The target is the HemN C-terminal domain-containing protein from Crenobacter.

Target sequence: MPYFVDTLIAGQQRPDEATRLRRQKFTLALLEALDECAVHGMPATLFINACTPYGLRPPDAERFLAELTGQGLIAACEGTLKITLAGQHQRAQLAAHLS

Starting nanobody, numbered sequentially along the chain: QVQLVESGGGLVQAGGSLRLSCAASGNVFVFGTVGWYRQTPGSQRELVATIRTGKRSEAGNTNYVDSVKGRFTISGDNAKNTVYLQMSSLKPEDTAVYYCNLKFGLRRIGSGYNYWGQGTQVTVSS

Predicted starting complex, target first:
Amino acid sequence: MPYFVDTLIAGQQRPDEATRLRRQKFTLALLEALDECAVHGMPATLFINACTPYGLRPPDAERFLAELTGQGLIAACEGTLKITLAGQHQRAQLAAHLS
Amino acid sequence: QVQLVESGGGLVQAGGSLRLSCAASGNVFVFGTVGWYRQTPGSQRELVATIRTGKRSEAGNTNYVDSVKGRFTISGDNAKNTVYLQMSSLKPEDTAVYYCNLKFGLRRIGSGYNYWGQGTQVTVSS
């Protein structure tokens, strides 16, 4: 079985390896950050701001968050993001894969 | 854009106390590392204290330069988007402009942003 992130990519046009790796890195980075602030969660705007220097424009970052929410990896309430149990499992898998 | 505003500086007698505050625009102290730095004219900014925000209960989420250990305490109040530096037993050599810093980024994709406040003057007279 492919990783959950890879399954999402396979449901769209097949991106090149660099694009896939970039999405995996952003996914792991967000899930790690949410694990670190699990008590309070993270404002979505903080993630979006953190991504801008790396070329992920706000509309694309918002779409990315919506995709992860739809996959059940994160939950959003009143602009605050929190990691789910499924997100914790995906974080561990991605950390092992990308290490 | 994240903005950091320091307050609480002023003139105080040696042996006195001050509490510095660093207020952020928005709820940004839930993740990252906040630091207090100080600077005298002609010198580089010197680290004073740090606090890792957002961490679950772990030993070592704060750190201090040796010259302030036991005298200064850094703490946070996420509900108020504010980090504090409680300074006690102040000495004339603590006289400086104190700056708040937030290092914020997603570790897997780089350092991200490094935000500084405008600074607040602390003057300790003998």

Nothing here was measured: every structure and outcome is a computed prediction.

## Mutant 1: Val28Ala

Does Val28Ala bind more tightly or more loosely than the baseline (the best design so far, here the starting nanobody)?

Prediction: Neither; it binds about as well. Valine and alanine at this CDR1 position both only graze the target's Leu46, so trimming the side chain changes little. The baseline stays.

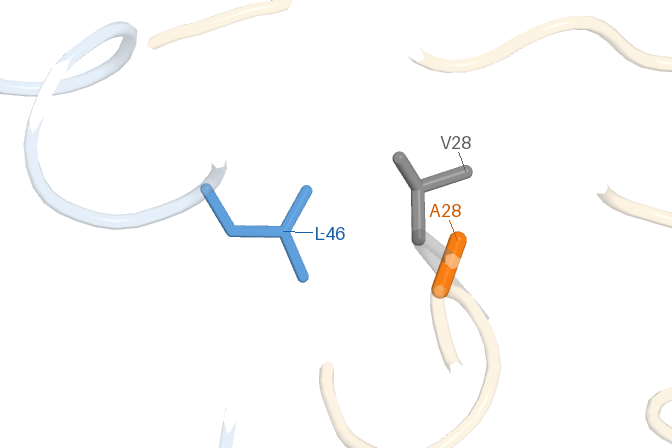
Val28Ala beside target Leu46, with the old side chain gray, the new one orange and target residues blue. The close-ups each come from a single predicted structure, whose polar contacts are dashed; the text goes by what most predictions agree on, which may be fewer bonds.

## Mutant 2: Arg56Tyr/Ile109Phe

Where does Arg56Tyr/Ile109Phe stand relative to the baseline?

Prediction: Level with it. CDR2 loses Arg56's salt bridge to target Asp35. In CDR3, Phe109 still packs against target Phe26 and Tyr54 and adds Lys25, while the backbone hydrogen bond to Tyr54 passes to the binder's Leu106. Gains and losses may cancel, and neither substitution is kept.

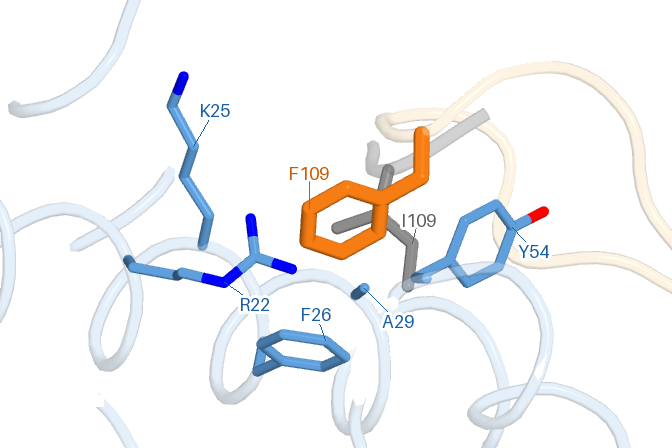
Ile109Phe among target Lys25, Phe26, Ala29 and Tyr54.

## Mutant 3: Arg107Asn/Tyr113Ile

Would the nanobody bind better or worse after Arg107Asn/Tyr113Ile?

Prediction: Worse. In the baseline's CDR3, Arg107 has no stable contact, while Tyr113 rests on target Asn49, Ala50 and Pro53. Losing that ring is a plausible cause, but the mutant cannot be placed reliably, and the two effects cannot be separated.

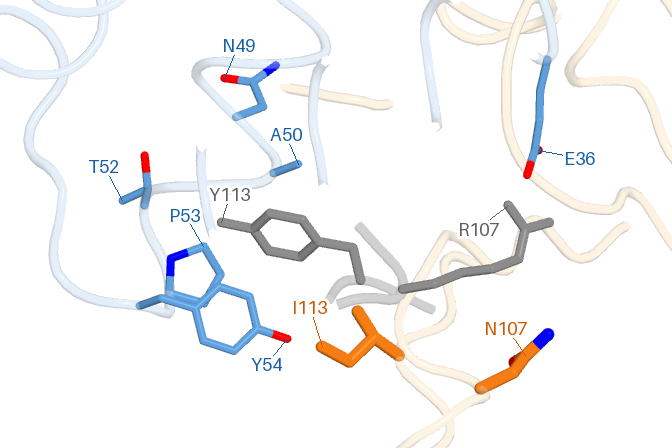
Arg107Asn/Tyr113Ile laid onto the baseline's pose, near target Glu36, Asn49, Ala50 and Pro53.

## Mutant 4: Val28Ile/Ser111Arg

Might Val28Ile/Ser111Arg bind more poorly?

Prediction: No; binding should be similar. Val28 only brushes target Leu46, and CDR3's Ser111 makes a backbone hydrogen bond to target Tyr54. The mutant's pose is uncertain, so its contacts offer no explanation. The baseline stays.

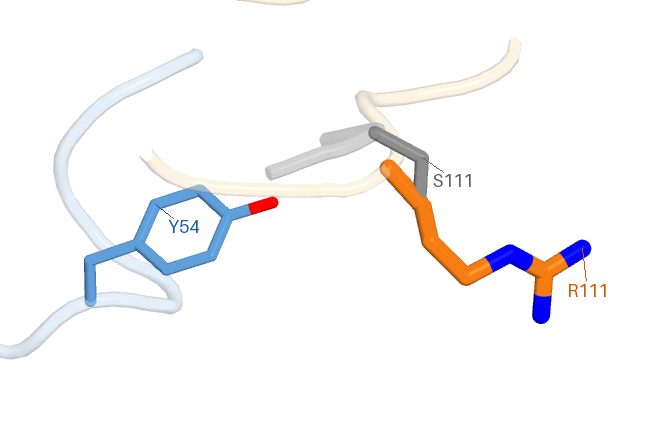
Ser111Arg near target Tyr54.

## Mutant 5: Arg108Gln

Does Arg108Gln tighten or loosen binding?

Prediction: Neither. This CDR3 position gives up its salt bridge to target Glu32, but glutamine keeps the packing on Leu28 and Ala29 and adds Lys25. The binder's Arg52 also pairs with target Glu36. The charge at 108 seems dispensable, though the substitution is not kept.

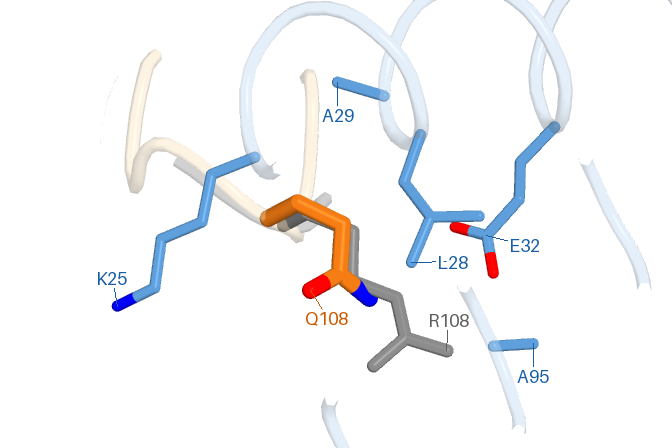
Arg108Gln beside target Lys25, Leu28, Ala29 and Glu32.

## Mutant 6: Ser111Asp

How does Ser111Asp compare with the baseline?

Prediction: They are level, and the baseline stays. Aspartate preserves the backbone hydrogen bond to target Tyr54, which needs no particular side chain. The binder's Ile109 loses its own bond to Tyr54, and its Tyr113 leaves target Asn49, at no evident cost.

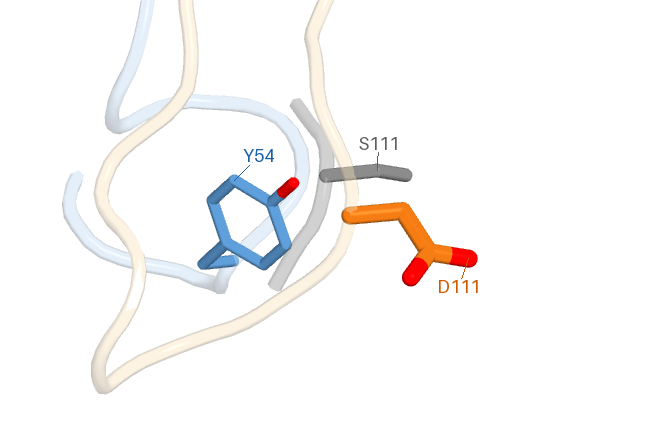
Ser111Asp next to target Tyr54.

## Mutant 7: Val30Ser

Would binding be better or worse after Val30Ser?

Prediction: Better. Valine packs against His40 in a target loop, whereas serine only grazes Cys37. Other contacts shift: the binder's Phe31 trades target Ala33 and Glu36 for Leu46, its Tyr115 also reaches Leu46, and its Ile109 gains Ala29 while losing the bond to Tyr54. A small polar residue in CDR1 may let the nanobody settle differently. This becomes the baseline.

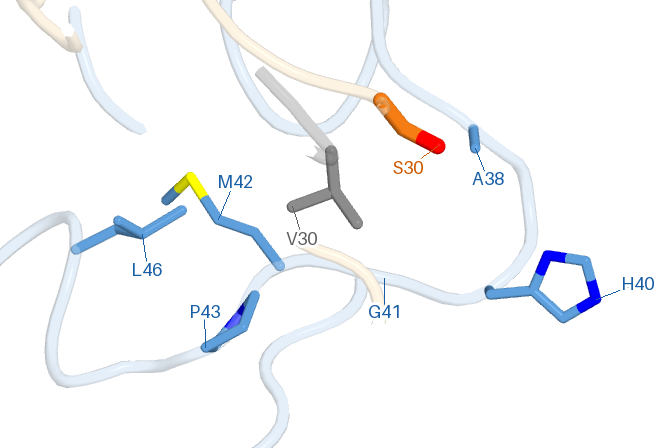
Val30Ser by target Ala38, His40, Gly41 and Met42.

## Mutant 8: Phe31Ala/Lys55Arg

Might Phe31Ala/Lys55Arg weaken binding?

Prediction: No; it should bind better. Alanine barely reaches target Cys37, Met42 and Leu46, which Phe31 packed against. In CDR2, Lys55 simply leaned on target Glu36; arginine adds hydrogen bonds to it, one between backbones, and a salt bridge to Asp35. Arginine suits this acidic helix end, but neither substitution can be credited alone. Both are carried forward.

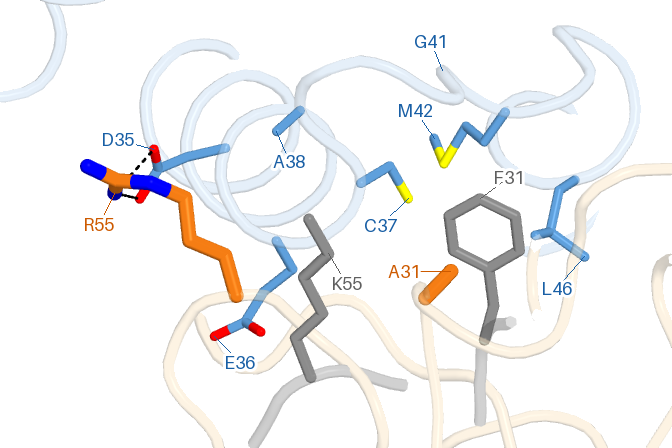
Phe31Ala/Lys55Arg with target Asp35, Glu36, Cys37, Met42 and Leu46.

## Mutant 9: Phe104Val

Does Phe104Val bind more tightly or more loosely?

Prediction: More loosely. CDR3's Phe104 spans a hydrophobic patch of target Met42, Leu46 and Ala50. Valine reaches only Leu46, and the binder's Tyr115 loses its contact there. The shorter side chain probably leaves the patch underfilled, so phenylalanine stays.

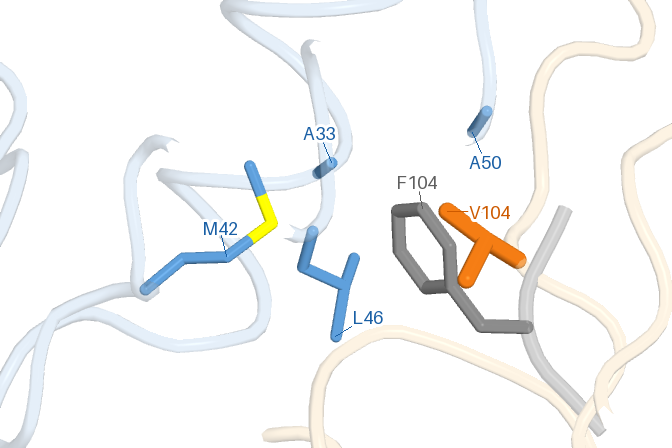
Phe104Val facing target Ala33, Met42, Leu46 and Ala50.

## Mutant 10: Val28Ala

Where does Val28Ala stand against the current baseline?

Prediction: Ahead of it. Val28 now packs against target Pro43 and Leu46, which alanine only skims, and the binder's Asn27 loses contacts with target His40 and Gly41. These losses do not explain the gain. Still, a substitution that was neutral earlier helps in this changed setting, and it is kept.

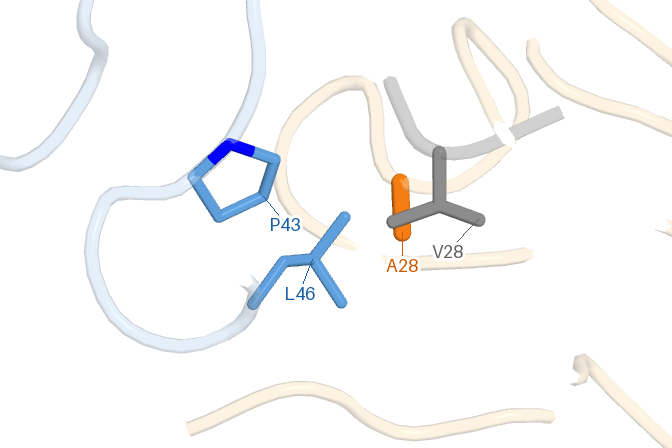
Val28Ala near target Pro43 and Leu46.

## Mutant 11: Ser30Tyr/Phe104Trp

Would the nanobody fare better or worse with Ser30Tyr/Phe104Trp?

Prediction: Much worse. Ser30 by now touches target Cys37 and hydrogen bonds to the Gly41 backbone; tyrosine instead lies against His40. Trp104 stays on the hydrophobic patch, trading target Ala33 for Phe47. The binder's Arg107 and Ile109 lose their contacts with target Glu32 and Ala29, respectively. Either larger side chain could be disturbing the fit, and both are dropped.

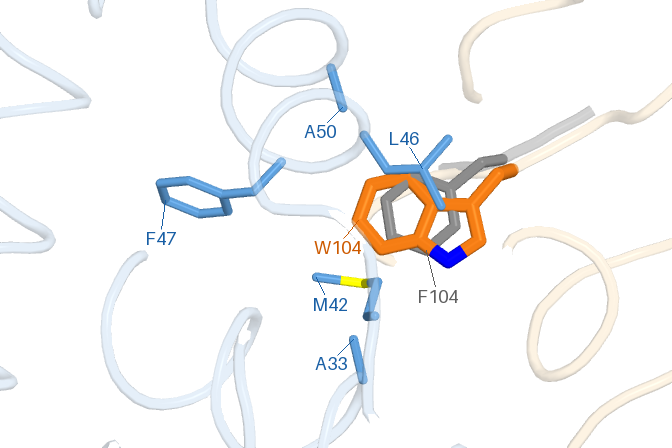
Phe104Trp against target Ala33, Met42, Leu46, Phe47 and Ala50.

## Mutant 12: Glu58Tyr/Arg108Val

Might Glu58Tyr/Arg108Val bind more poorly?

Prediction: No; better binding is expected. Neither residue at CDR2 position 58 holds a target contact. Val108 exchanges the salt bridge to target Glu32 for packing on Lys25, Leu28 and Ala29, a surface that suits a hydrophobic side chain. The binder's Ser30 and Arg55 gain hydrogen bonds to the backbone of target Ala38 and Cys37, respectively, though Arg55 loses its salt bridge.

Glutamine made the same contacts at 108 without a gain, so those alone may not explain the result. Both substitutions join the baseline.

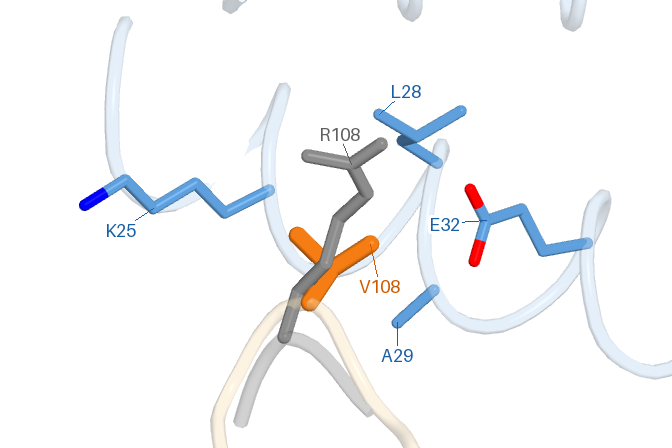
Arg108Val beside target Lys25, Leu28, Ala29 and Glu32.

## Mutant 13: Tyr113Met

Does Tyr113Met bind more tightly or more loosely?

Prediction: More loosely. Methionine keeps tyrosine's contact with target Asn49 and adds Ala50, but the binder's Arg55 loses its bond to target Cys37. Local contacts do not account for the decline; the rigid ring may help support CDR3. Tyrosine stays.

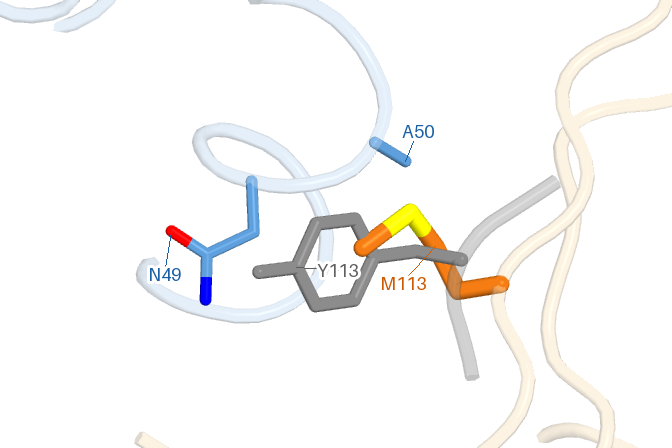
Tyr113Met beside target Asn49 and Ala50.

## Mutant 14: Ile109Asn

Where does Ile109Asn fall relative to the baseline?

Prediction: Far behind. Isoleucine packs against target Lys25, Phe26 and Ala29. Asparagine leaves all three to hydrogen bond with Tyr54, and the binder's Ser30 and Arg55 each lose a bond to the target loop. Polar contacts apparently cannot replace hydrophobic packing here, consistent with phenylalanine being tolerated in mutant 2. Isoleucine stays.

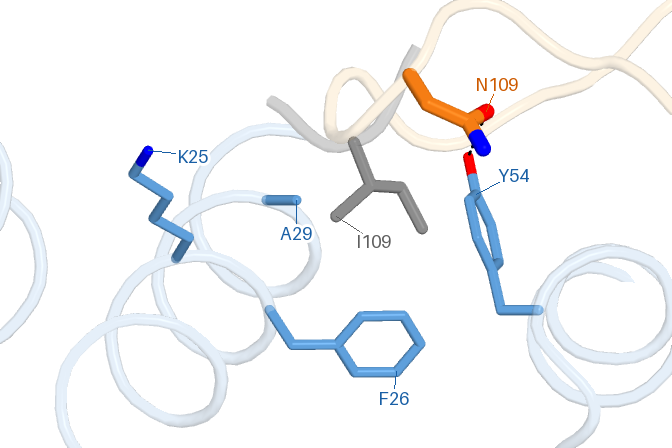
Ile109Asn among target Lys25, Phe26, Ala29 and Tyr54.

## Mutant 15: Arg55Thr

Would binding be better or worse after Arg55Thr?

Prediction: Much worse. Arg55 hydrogen bonds to the backbone of target Asp35, Glu36 and Cys37 and packs against Val39. Threonine only brushes Glu36 and His40, and the binder's Ser30 loses its bond to target Ala38. Arginine's reach and multiple hydrogen bond donors probably suit the carbonyls exposed where the helix ends, and it stays.

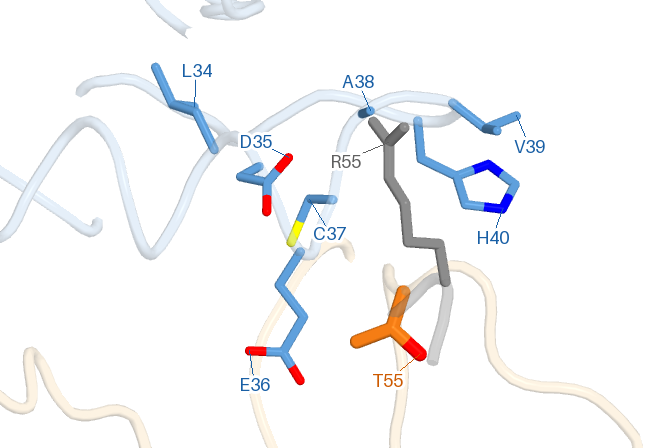
Arg55Thr along the target stretch from Leu34 to His40.

## Mutant 16: Gly54Thr

Might Gly54Thr weaken binding?

Prediction: Yes, poorer binding is expected. CDR2's Gly54 skims target Glu36, Cys37 and Ala38. Threonine packs against Glu36, but the binder's Arg55 loses its bonds to target Asp35 and Cys37, and its Ser30 the bond to Ala38. The added side chain likely hinders a close approach, so glycine stays.

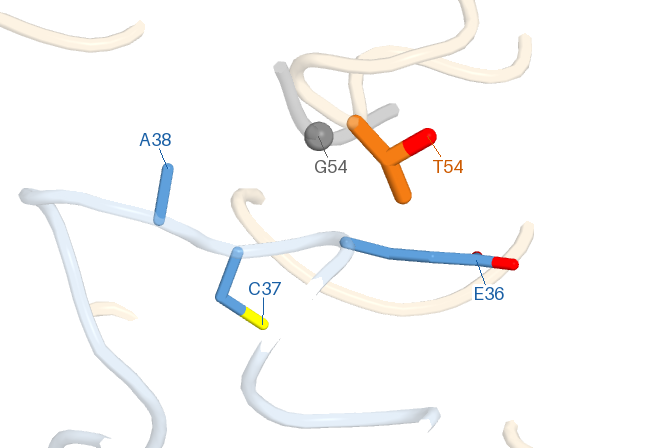
Gly54Thr next to target Glu36, Cys37 and Ala38.

## Mutant 17: Ser30Gly

Does Ser30Gly tighten or loosen binding?

Prediction: It loosens it greatly. Serine hydrogen bonds to the backbone of target Ala38 and Gly41 and packs against Met42, while glycine only grazes Cys37 and Gly41. Smallness alone is evidently not enough: the hydroxyl probably matters, and glycine may make CDR1 too flexible. Serine stays.

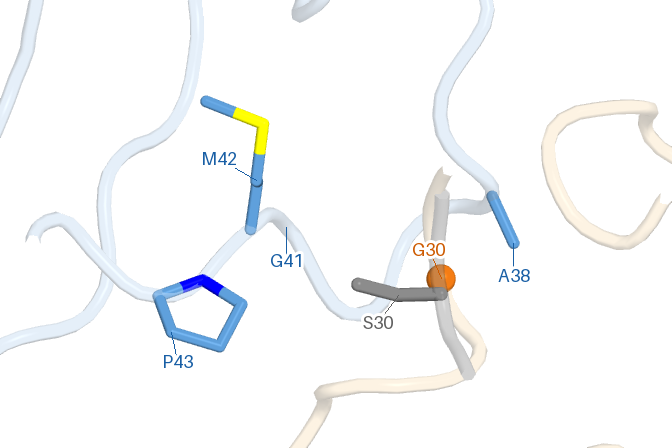
Ser30Gly by target Ala38, Gly41, Met42 and Pro43.

## Mutant 18: Gly112Ser

Where does Gly112Ser stand against the baseline?

Prediction: Ahead. Neither residue has a lasting target contact. Nearby, the binder's Ile109 gains target Tyr54 and its Ser111 gains Ala50, while its Phe104 loses Ala33. Serine may steady CDR3, but the same shifts accompanied the unfavorable Tyr113Met, so they do not explain the gain. The substitution is kept.

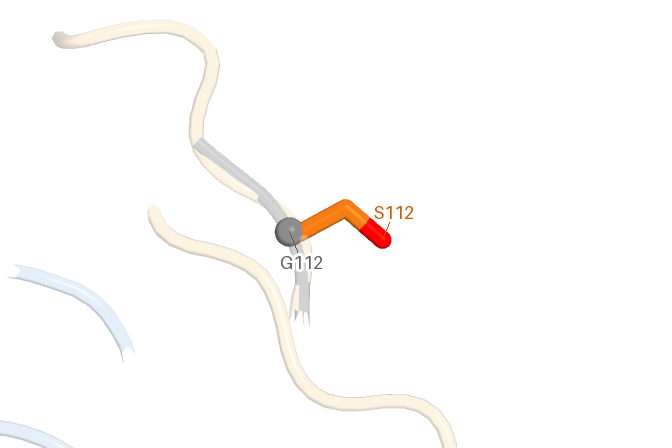
Gly112Ser, with no target residue close enough to draw.

## Mutant 19: Ser30His/Arg55Thr

Would the nanobody bind better or worse after Ser30His/Arg55Thr?

Prediction: Worse. His30 touches target His40 but lacks serine's bonds to Ala38 and Gly41. Thr55 retains backbone bonds to target Glu36 and Cys37 this time, yet loses those to Leu34 and Asp35. The thinner network probably outweighs a new salt bridge from the binder's Arg52 to target Glu36. Neither substitution is kept.

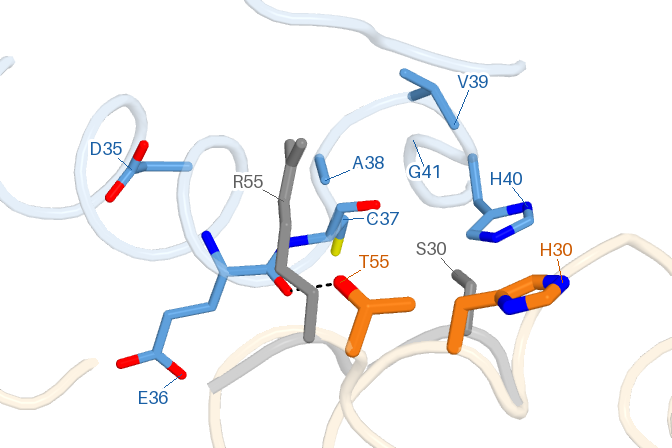
Ser30His/Arg55Thr along the target stretch from Asp35 to Gly41.

## The resulting nanobody

The best design is mutant 18, carrying Val28Ala/Val30Ser/Phe31Ala/Lys55Arg/Glu58Tyr/Arg108Val/Gly112Ser. It is predicted to bind far better than the starting nanobody, with a confidently modelled interface.

Final sequence: QVQLVESGGGLVQAGGSLRLSCAASGNAFSAGTVGWYRQTPGSQRELVATIRTGRRSYAGNTNYVDSVKGRFTISGDNAKNTVYLQMSSLKPEDTAVYYCNLKFGLRVIGSSYNYWGQGTQVTVSS

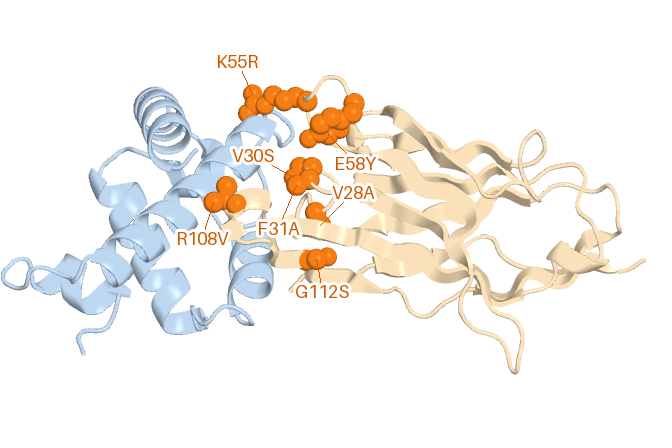
The final complex, with the target pale blue, the binder pale orange and side chains that differ from the start as orange spheres.

## What this target wants

Along the target's helix end and loop, from Leu34 to Gly41, the predictions favor hydrogen bonds to the backbone. The binder supplies them through a long donor, Arg55, and a small polar residue, Ser30, with Gly54 leaving room. Its Arg56 and Arg107 add salt bridges to the target's acidic residues, though neither is tested alone.

On the target's helical faces, the predictions favor hydrophobic packing from CDR3: Phe104 on Met42, Leu46 and Ala50; Leu106 on Ala29, Phe47 and Ala50; Val108 on Lys25, Leu28 and Ala29; and Ile109 on Lys25, Phe26 and Tyr54. They also prefer the binder's Tyr113 beside target Asn49 and, for less clear reasons, alanine at binder position 28 and serine at 112.

In the binder, the predictions argue against threonine at 54 or 55, glycine at 30, valine at 104, asparagine at 109 and methionine at 113. Large rings at 30 and tryptophan at 104 also look unfavorable, although they appear only in double mutants.